# Tuning a minibinder against a putative transcriptional regulator from Marinobacterium

The binder covered a largely hydrophobic helical face of this putative Marinobacterium transcriptional regulator, along with neighboring loops and an acidic patch on another helix. It was a 76-residue minibinder with three helices.

Target sequence: MTETENKDLLTQYASLLEALSPENMDSMLTLLAEDVEFKDPFNHTRDKAGYRAVMTDMFESLENIQFKVKQIAPTPRGGYLLWDFSAYSKITKAIYAEGVSHIEINAEGKINRHYDYWDGSLIMDGMPLIGRVVKWVRKKAGKR

Starting binder: MSLPEFAMHVLYAPIRLNDPPAFRRFIFRLLRAMDDYDADGGDEEAARRRLRRIRREAEEERERLRRERRRRRRGQ

The two are predicted to dock like this:
């Protein structure tokens, strides 16, 4: 597919991610291959049912979830979405994070891979205790 | 999950354990592990064992919360 065709699909997908809700989940799933692979730091799924479960769990874990897609960078194989994430947590009140979705689109024009990479640097800045613990854990994770 | 990956679970605990009692248990266990590391003279192997245990317990808490949410949906 061309980058222009991929851009159109990515724009549609981004709009659905920004409006992500239980009500529009079926619409989002129509853009996906049956064997869509989703991966983030916490999850790895290999079909539409797994994708739905991850997204549904996110909705039900937090309140007022919002993704705001800031950039779409199409490629011949799919593209990248740069986004901001915000939500309400009972722990911290407001949560903000930035991330990137790496999307692959198959020959049938369906999304067959969606990998999320999260930047939680604002969480560390807003909750220094978490930042301190994260740094300590990383230090102890070394193999030497 | 590797210990480097576990750092992501710590950073995003307000999201992944968005339940105040579960979050407090998780953070308290981590803070205790840091104190224990200092108290035992920096025993790296013991620290890694503690972190693996804390990680396992957090995953169990998260799965419990996930199952509770699914049961509520089916009851609708």
């Amino acid at each position: 597919m061309t980058e222009t065709e991929n851009k159109d699909l990515l724009t549609q997908y981004a709009s659905l991610l920004e409006a992500l809700s239980p009500e529009n989940m079926d619409s989002m799933l129509t853009l996906l291959a049956e064997d869509v692979e989703f991966k983030d730091p916490f999850n790895h799924t290999r079909d539409k049912a797994g994708y739905r479960a991850v997204m549904t769990d996110m909705f039900e874990s937090l309140e007022n979830i919002q993704f705001k897609v800031k950039q779409i960078a199409p490629t011949p194989r799919g593209g990248y979405l740069l986004w901001d994430f915000s939500a309400y947590s009972k722990i911290t009140k407001a949560i903000y994070a930035e991330g990137v979705s790496h999307i692959e689109i198959n020959a049938e024009g369906k999304i067959n891979r969606h990998y999320d990479y999260w930047d939680g640097s604002l969480i560390m800045d807003g909750m220094p205790l978490i930042g301190r613990v994260v740094k300590w854990v990383r230090k102890k994770a070394g193999k030497r | 999950m590797s210990l480097p990956e576990f750092a992501m679970h710590v950073l995003y605990a307000p999201i992944r354990l968005n339940d105040p009692p579960a979050f407090r248990r998780f953070i308290f266990r981590l803070l205790r592990a840091m104190d224990d590391y200092d108290a035992d003279g920096g025993d790296e192997e013991a620290a890694r064992r503690r972190l693996r245990r804390i990680r396992r317990e957090a995953e169990e808490e998260r799965e419990r919360l996930r199952r509770e949410r699914r049961r509520r949906r089916r009851g609708q």

All structures and outcomes here came from prediction, with no affinity measured. Each round was compared with the parent sequence, meaning the best design up to that point.

## Round 1: His9Phe/Ile15Val/Asn18Ile/Ala47Gly

Binder His9 touched target Phe42, Ile15 met target Leu62 and Ile95, and Ala47 lay against target Trp136. In the binder's loop, Asn18 hydrogen-bonded to target Ser89 and the backbones of Ser61 and Lys90.

The calculation strongly disfavored the variant and gave it no reliable pose. Isoleucine cannot make asparagine's side-chain hydrogen bonds, which may have contributed.

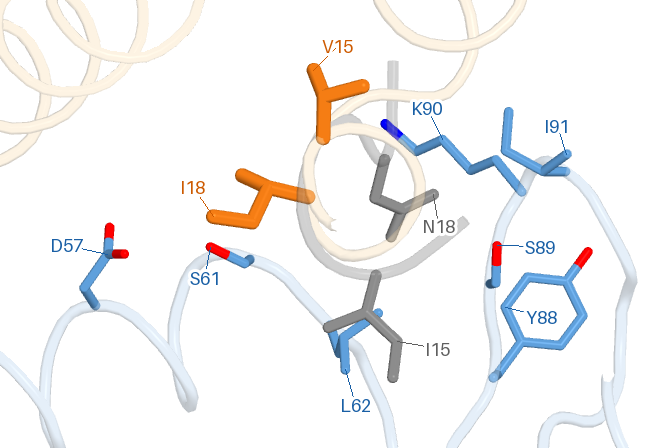
Asn18Ile and Ile15Val laid onto the parent's pose near target Ser61, Leu62, Ser89 and Lys90, with old side chains gray, new ones orange and target residues blue. The close-ups each come from a single predicted structure, whose polar contacts are dashed; the text counts only contacts that most of the models share.

## Round 2: Pro14Ala/Arg16Lys

In binder helix 1, Pro14 touched target Ile91, Thr92 and Ile130, and its backbone hydrogen-bonded to target Ser89. Arg16 rested on target Phe42.

The pair was a predicted gain and became the parent sequence. The binder shifted: Ala14 had no lasting contact, while Lys16 formed a salt bridge with target Asp57 and touched Ser61. The new charge pair, or a more regular helix without proline, could explain the gain.

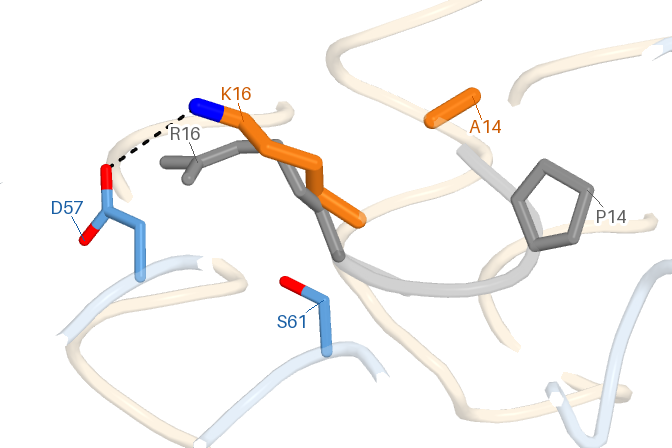
Pro14Ala/Arg16Lys with target Asp57 and Ser61, the old binder laid onto the new pose.

## Round 3: Met8Trp/His9Lys/Pro20Trp/Phe28Tyr

In the shifted pose, Met8 touched target Val137 and His9 target Phe42. On binder helix 2, Pro20 met target Lys90 and Ile91, and Phe28 met target Leu129.

This set ranked far worse. Trp8 reached target Phe42, Met124 and Val134, Lys9 hydrogen-bonded to the target's Phe42 backbone, Trp20 met target Ile91 and Met127, and Tyr28 kept its partner. Binder Ile15 lost target Ile91 and Thr92, so the bulky tryptophans may have disturbed nearby packing.

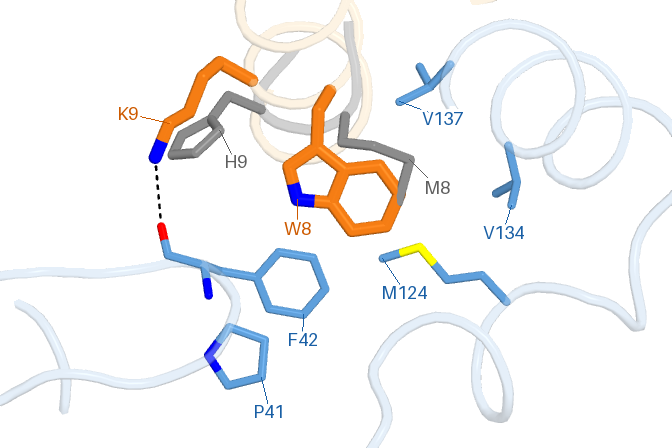
Met8Trp and His9Lys beside target Phe42, Met124, Val134 and Val137.

## Round 4: Arg62Pro

Arg62, in binder helix 3, formed salt bridges with target Asp57 and Glu60.

The mutation was predicted to be harmful. Pro62 held no stable contact, and binder Arg66 also lost its bridge to target Glu60. Proline removed a complementary charge and, lacking a backbone NH, probably distorted the helix.

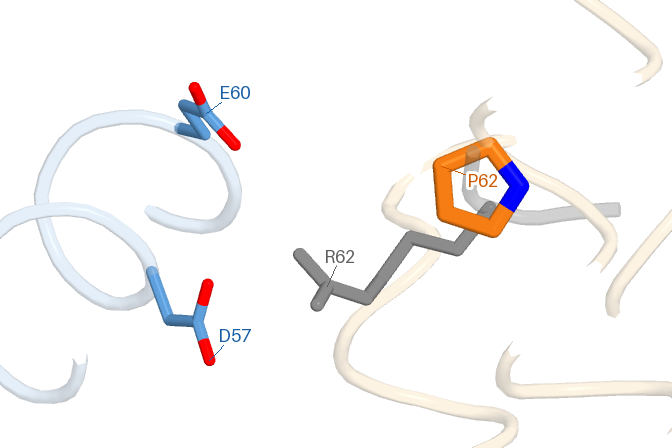
Arg62Pro opposite target Asp57 and Glu60.

## Round 5: Ser2Gln/Pro20Tyr

Ser2 had no consistent partner, whereas Pro20 sat against target Lys90 and Ile91.

The variant was inferior by the score. Gln2 remained unengaged, and Tyr20 kept only target Ile91. Binder Tyr12 and Arg62 gained hydrogen bonds, but Arg62 lost its bridge to target Glu60. Compact proline may suit the start of helix 2 better, although that change was not tested alone.

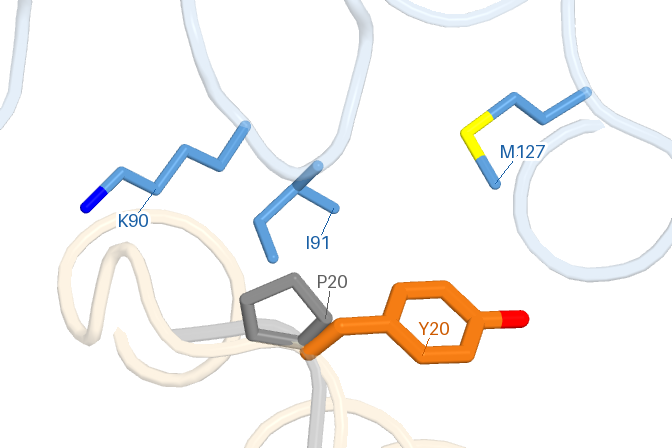
Pro20Tyr near target Lys90, Ile91 and Met127.

## Round 6: Leu11Met/Lys16Tyr

Leu11 nestled against target Ile130 and Val133, while Lys16 paired with target Asp57 and touched Ser61.

A large predicted loss followed, and the binder could not be placed with confidence. Tyrosine cannot replace the salt bridge, and flexible methionine may have fitted the hydrophobic patch less well.

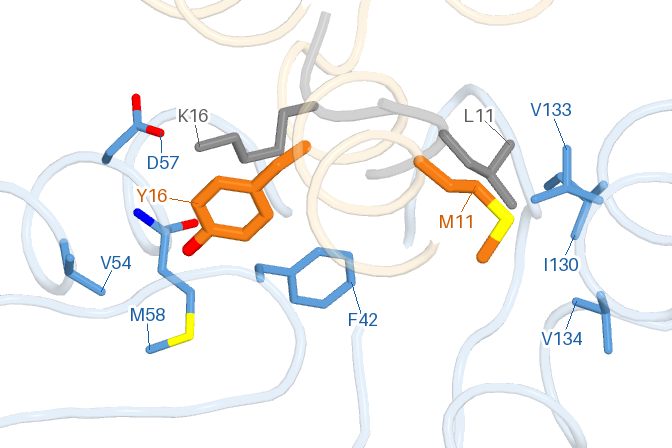
Leu11Met/Lys16Tyr with target Phe42, Asp57, Ile130 and Val133.

## Round 7: Met8Tyr/Pro20Lys/Phe23Asp/Phe28Val

Met8 contacted target Val137, Pro20 target Lys90 and Ile91, Phe23 target Ile91 and Ile130, and Phe28 target Leu129.

The combination was far inferior by the score, with an uncertain pose. Putting a charged aspartate against two isoleucines was a plausible cause, since burying a carboxylate is costly.

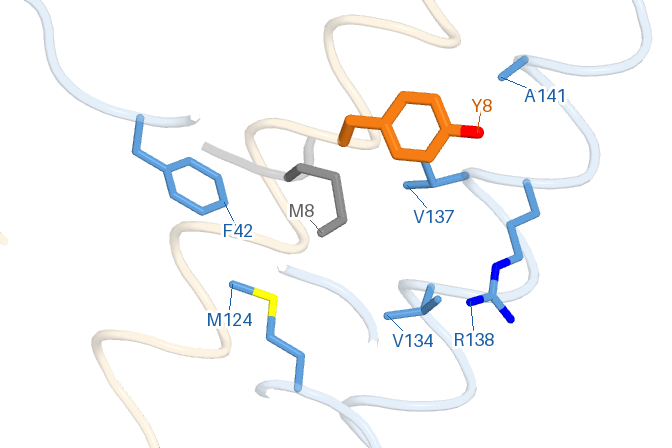
Met8Tyr laid onto the parent's pose near target Phe42, Val134 and Val137.

## Round 8: Leu3Val/Ala7Pro

Leu3 leaned on target Trp136, and Ala7 only grazed target Trp136 and Val137.

These mutations ranked much worse. Pro7 packed against both of those residues, but Val3 lost contact, as did binder Pro4 with target Val137 and binder Tyr37 with target Lys140. A proline inside helix 1 may have bent it, and valine may have been too short.

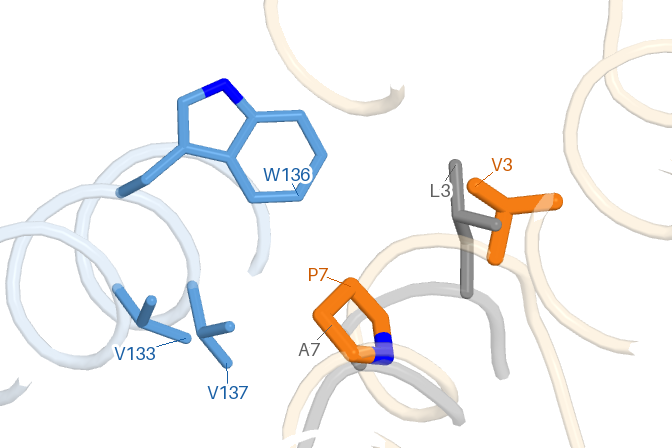
Leu3Val/Ala7Pro beside target Val133, Trp136 and Val137.

## Round 9: Met34Val/Asp38Asn

On binder helix 2, Met34 covered target Val133 and Trp136. Asp38 hydrogen-bonded to that tryptophan and formed a salt bridge with target Lys140.

The calculation disfavored the pair. Val34 retained only target Trp136, which Asn38 merely brushed. Shorter reach and the missing negative charge were both likely costs.

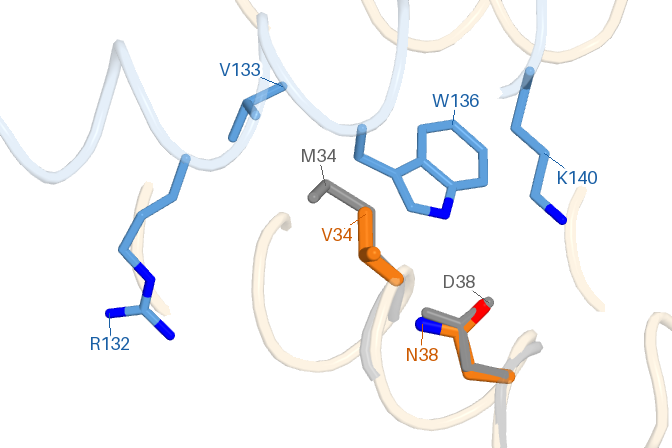
Met34Val/Asp38Asn with target Val133, Trp136 and Lys140.

## Round 10: His9Tyr/Pro20Thr/Phe23Gln/Asp38Ser

His9 met target Phe42, Pro20 and Phe23 shared target Ile91, and Asp38 held target Trp136 and Lys140.

The set was predicted to be very harmful, and no dependable pose emerged. Giving up both a hydrophobic ring and a salt bridge may have weakened both ends of the helix 2 interface.

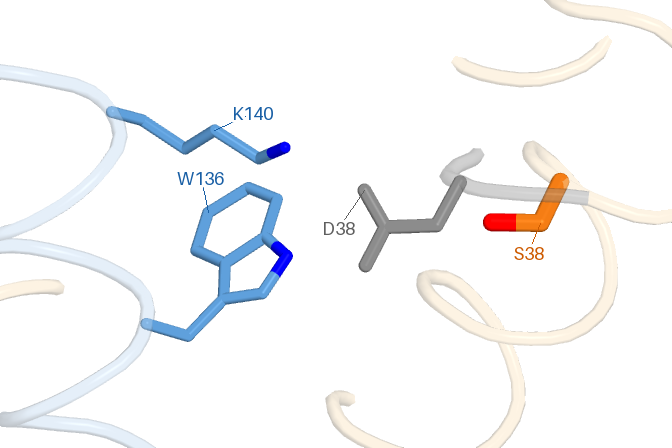
Asp38Ser laid onto the parent's pose beside target Trp136 and Lys140.

## Round 11: Phe23Met/Phe28Tyr

Phe23 spanned target Ile91 and Ile130, and Phe28 lay on target Leu129.

Although conservative, the pair ranked far worse and left the pose unresolved. Tyr28 had kept its contact in round 3, which hinted, without proving it, that losing the ring at position 23 mattered more.

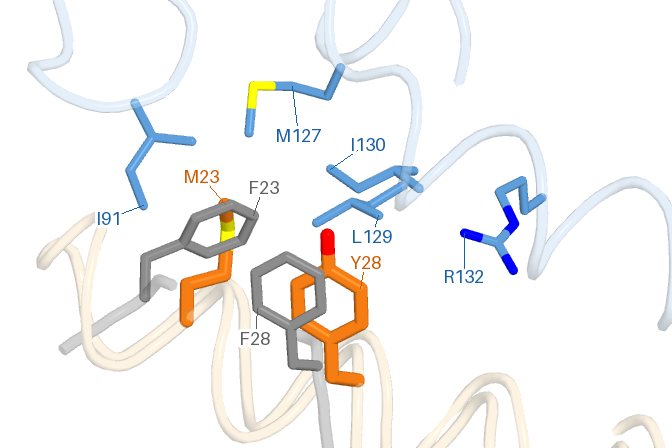
Phe23Met/Phe28Tyr near target Ile91, Met127, Leu129 and Ile130.

## Round 12: Met34Ser/Arg66Leu

Met34 rested on target Val133 and Trp136, while Arg66 formed salt bridges with target Asp57 and Glu60.

The result was a large predicted loss, without a trustworthy pose. Presumably serine was too small and polar for the hydrophobic face, and leucine offered little to the acidic patch.

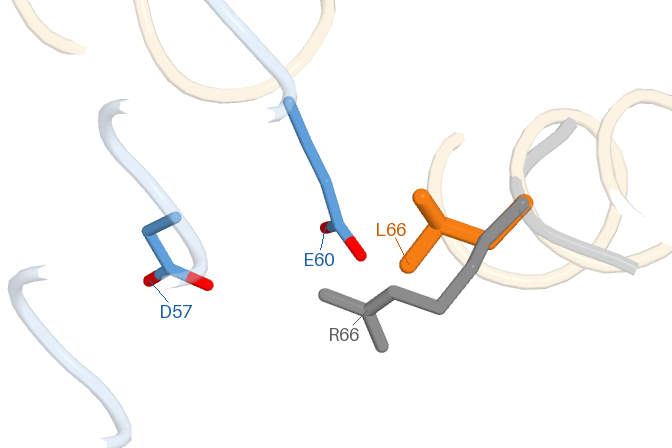
Arg66Leu laid onto the parent's pose opposite target Asp57 and Glu60.

## Round 13: Pro4Val/Ile15Asn

Pro4 touched target Val137, Lys140 and Ala141. Ile15 sat among target Ile91, Thr92, Met124 and Ile130.

This variant was heavily disfavored by the calculation, which settled on no clear placement. A polar amide in that mostly nonpolar pocket was a likely liability, though Pro4Val may have shared the blame.

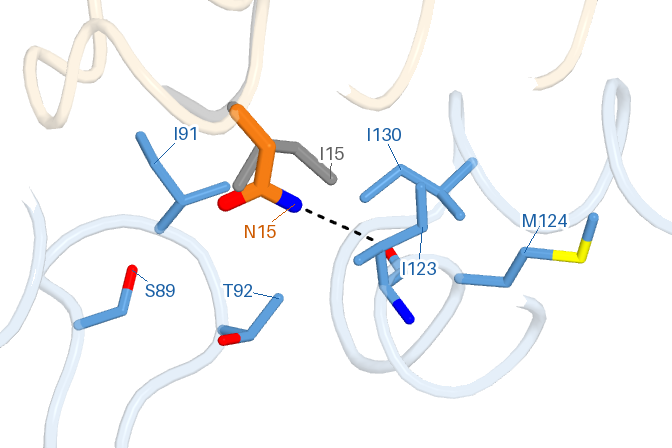
Ile15Asn among target Ile91, Thr92, Met124 and Ile130.

## Round 14: Tyr12Gly

Tyr12, in binder helix 1, lay against target Phe42.

Glycine ranked better and was carried into the parent sequence. Gly12 itself hardly reached the target, but binder Met8, His9 and Leu11 gained contacts with target Pro41, Asn43 and Phe42, respectively. Some others were lost, including binder Ile15 with target Thr92. Removing the large ring probably let helix 1 settle closer, outweighing glycine's poor helix propensity.

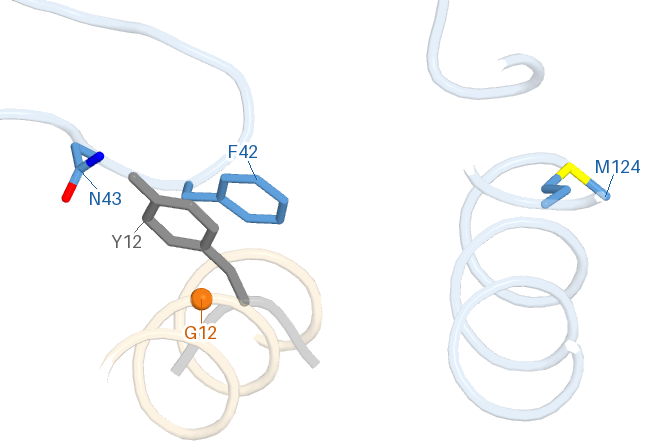
Tyr12Gly near target Phe42, Asn43 and Met124.

## Round 15: Leu11Tyr/Gly12Ser/Arg24Glu/Ile27Gln

Leu11 now touched target Phe42, Ile130 and Val133, with Gly12 skimming that phenylalanine. Ile27 packed against target Leu129, which Arg24 only grazed.

The set was much inferior by the score. Tyr11 traded target Phe42 for Met127 and a hydrogen bond to the Pro128 backbone. Ser12 and Glu24 had no lasting partners, while Gln27 stayed on target Leu129. The binder also lost the Met8 and His9 contacts gained in round 14, suggesting that the closer fit had been undone.

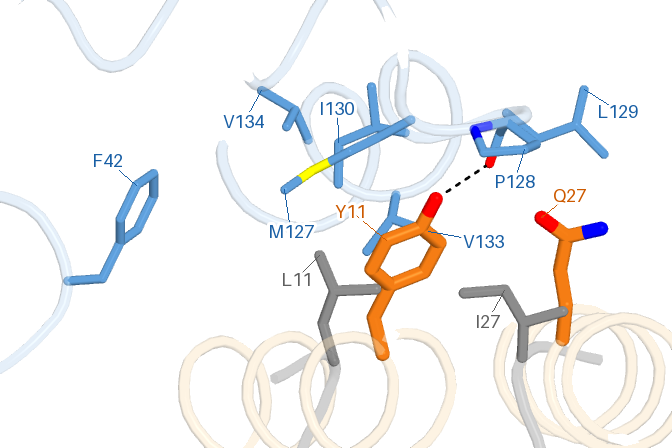
Leu11Tyr and Ile27Gln with target Phe42, Met127, Pro128 and Leu129.

## Round 16: Ala7Val/Asp19Glu/Phe28His/Arg70Ala

Ala7 lightly touched target Trp136 and Val137, as Asp19 did target Ile91. Phe28 rested on target Leu129, and Arg70 had no regular partner.

The variant was superior by the score and was kept. Val7 packed against target Trp136 and Val137, and Glu19 formed a salt bridge with target Lys90. His28 retained target Leu129, Ala70 stayed unengaged, and binder Met8 lost target Pro41. Fuller packing and the new charge pair were plausible contributors, but neither was isolated.

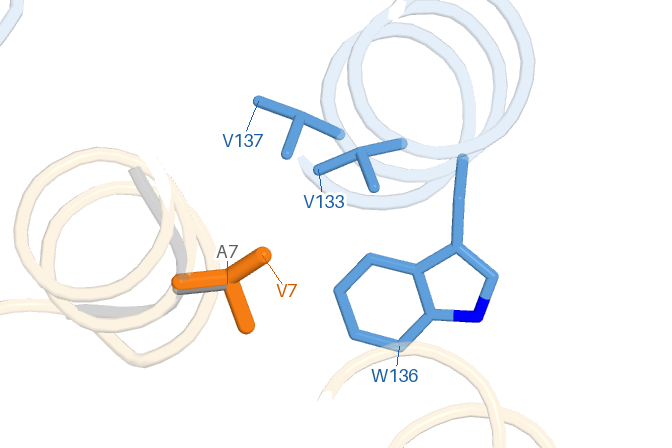
Ala7Val beside target Val133, Trp136 and Val137.

## The resulting design and the target's preferences

The round 16 design was the best overall, ranking far better than the start, with a confidently predicted interface. It carried Ala7Val/Tyr12Gly/Pro14Ala/Arg16Lys/Asp19Glu/Phe28His/Arg70Ala.

Final binder: MSLPEFVMHVLGAAIKLNEPPAFRRFIHRLLRAMDDYDADGGDEEAARRRLRRIRREAEEERERLRRERARRRRGQ

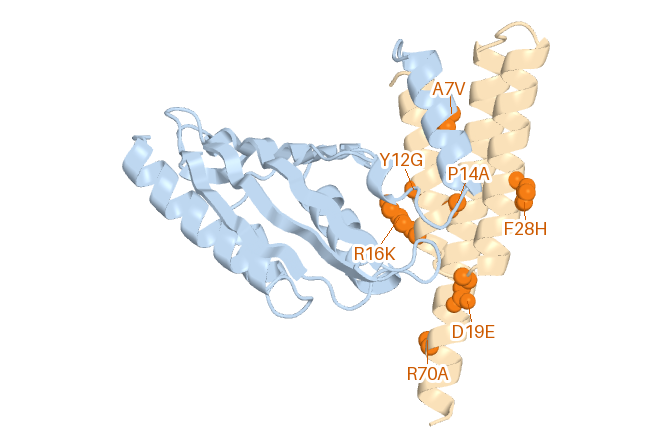
The whole final complex, with the target pale blue, the binder pale orange and side chains that differ from the start as orange spheres.

The predictions favored a close-fitting hydrophobic center. Binder Leu11, Ile15 and Phe23 gathered around target Ile130, with Pro20 on target Ile91. Binder Leu3, Val7 and Met34 covered target Trp136. Near target Phe42, glycine at binder position 12 was preferred to tyrosine.

Around that center, they favored complementary charges: binder Lys16, Arg62 and Arg66 facing the target's Asp57 and Glu60 patch, binder Glu19 facing target Lys90, and binder Asp38 facing target Lys140.

They disfavored variants with proline at binder position 7 or 62, polar residues at 15, 23 or 34, large aromatics at 8, 11 or 20, or neutral replacements for the salt-bridging residues. Most of that evidence came from combined mutations, so the firmest predicted preferences were to keep Arg62 and to leave room at position 12.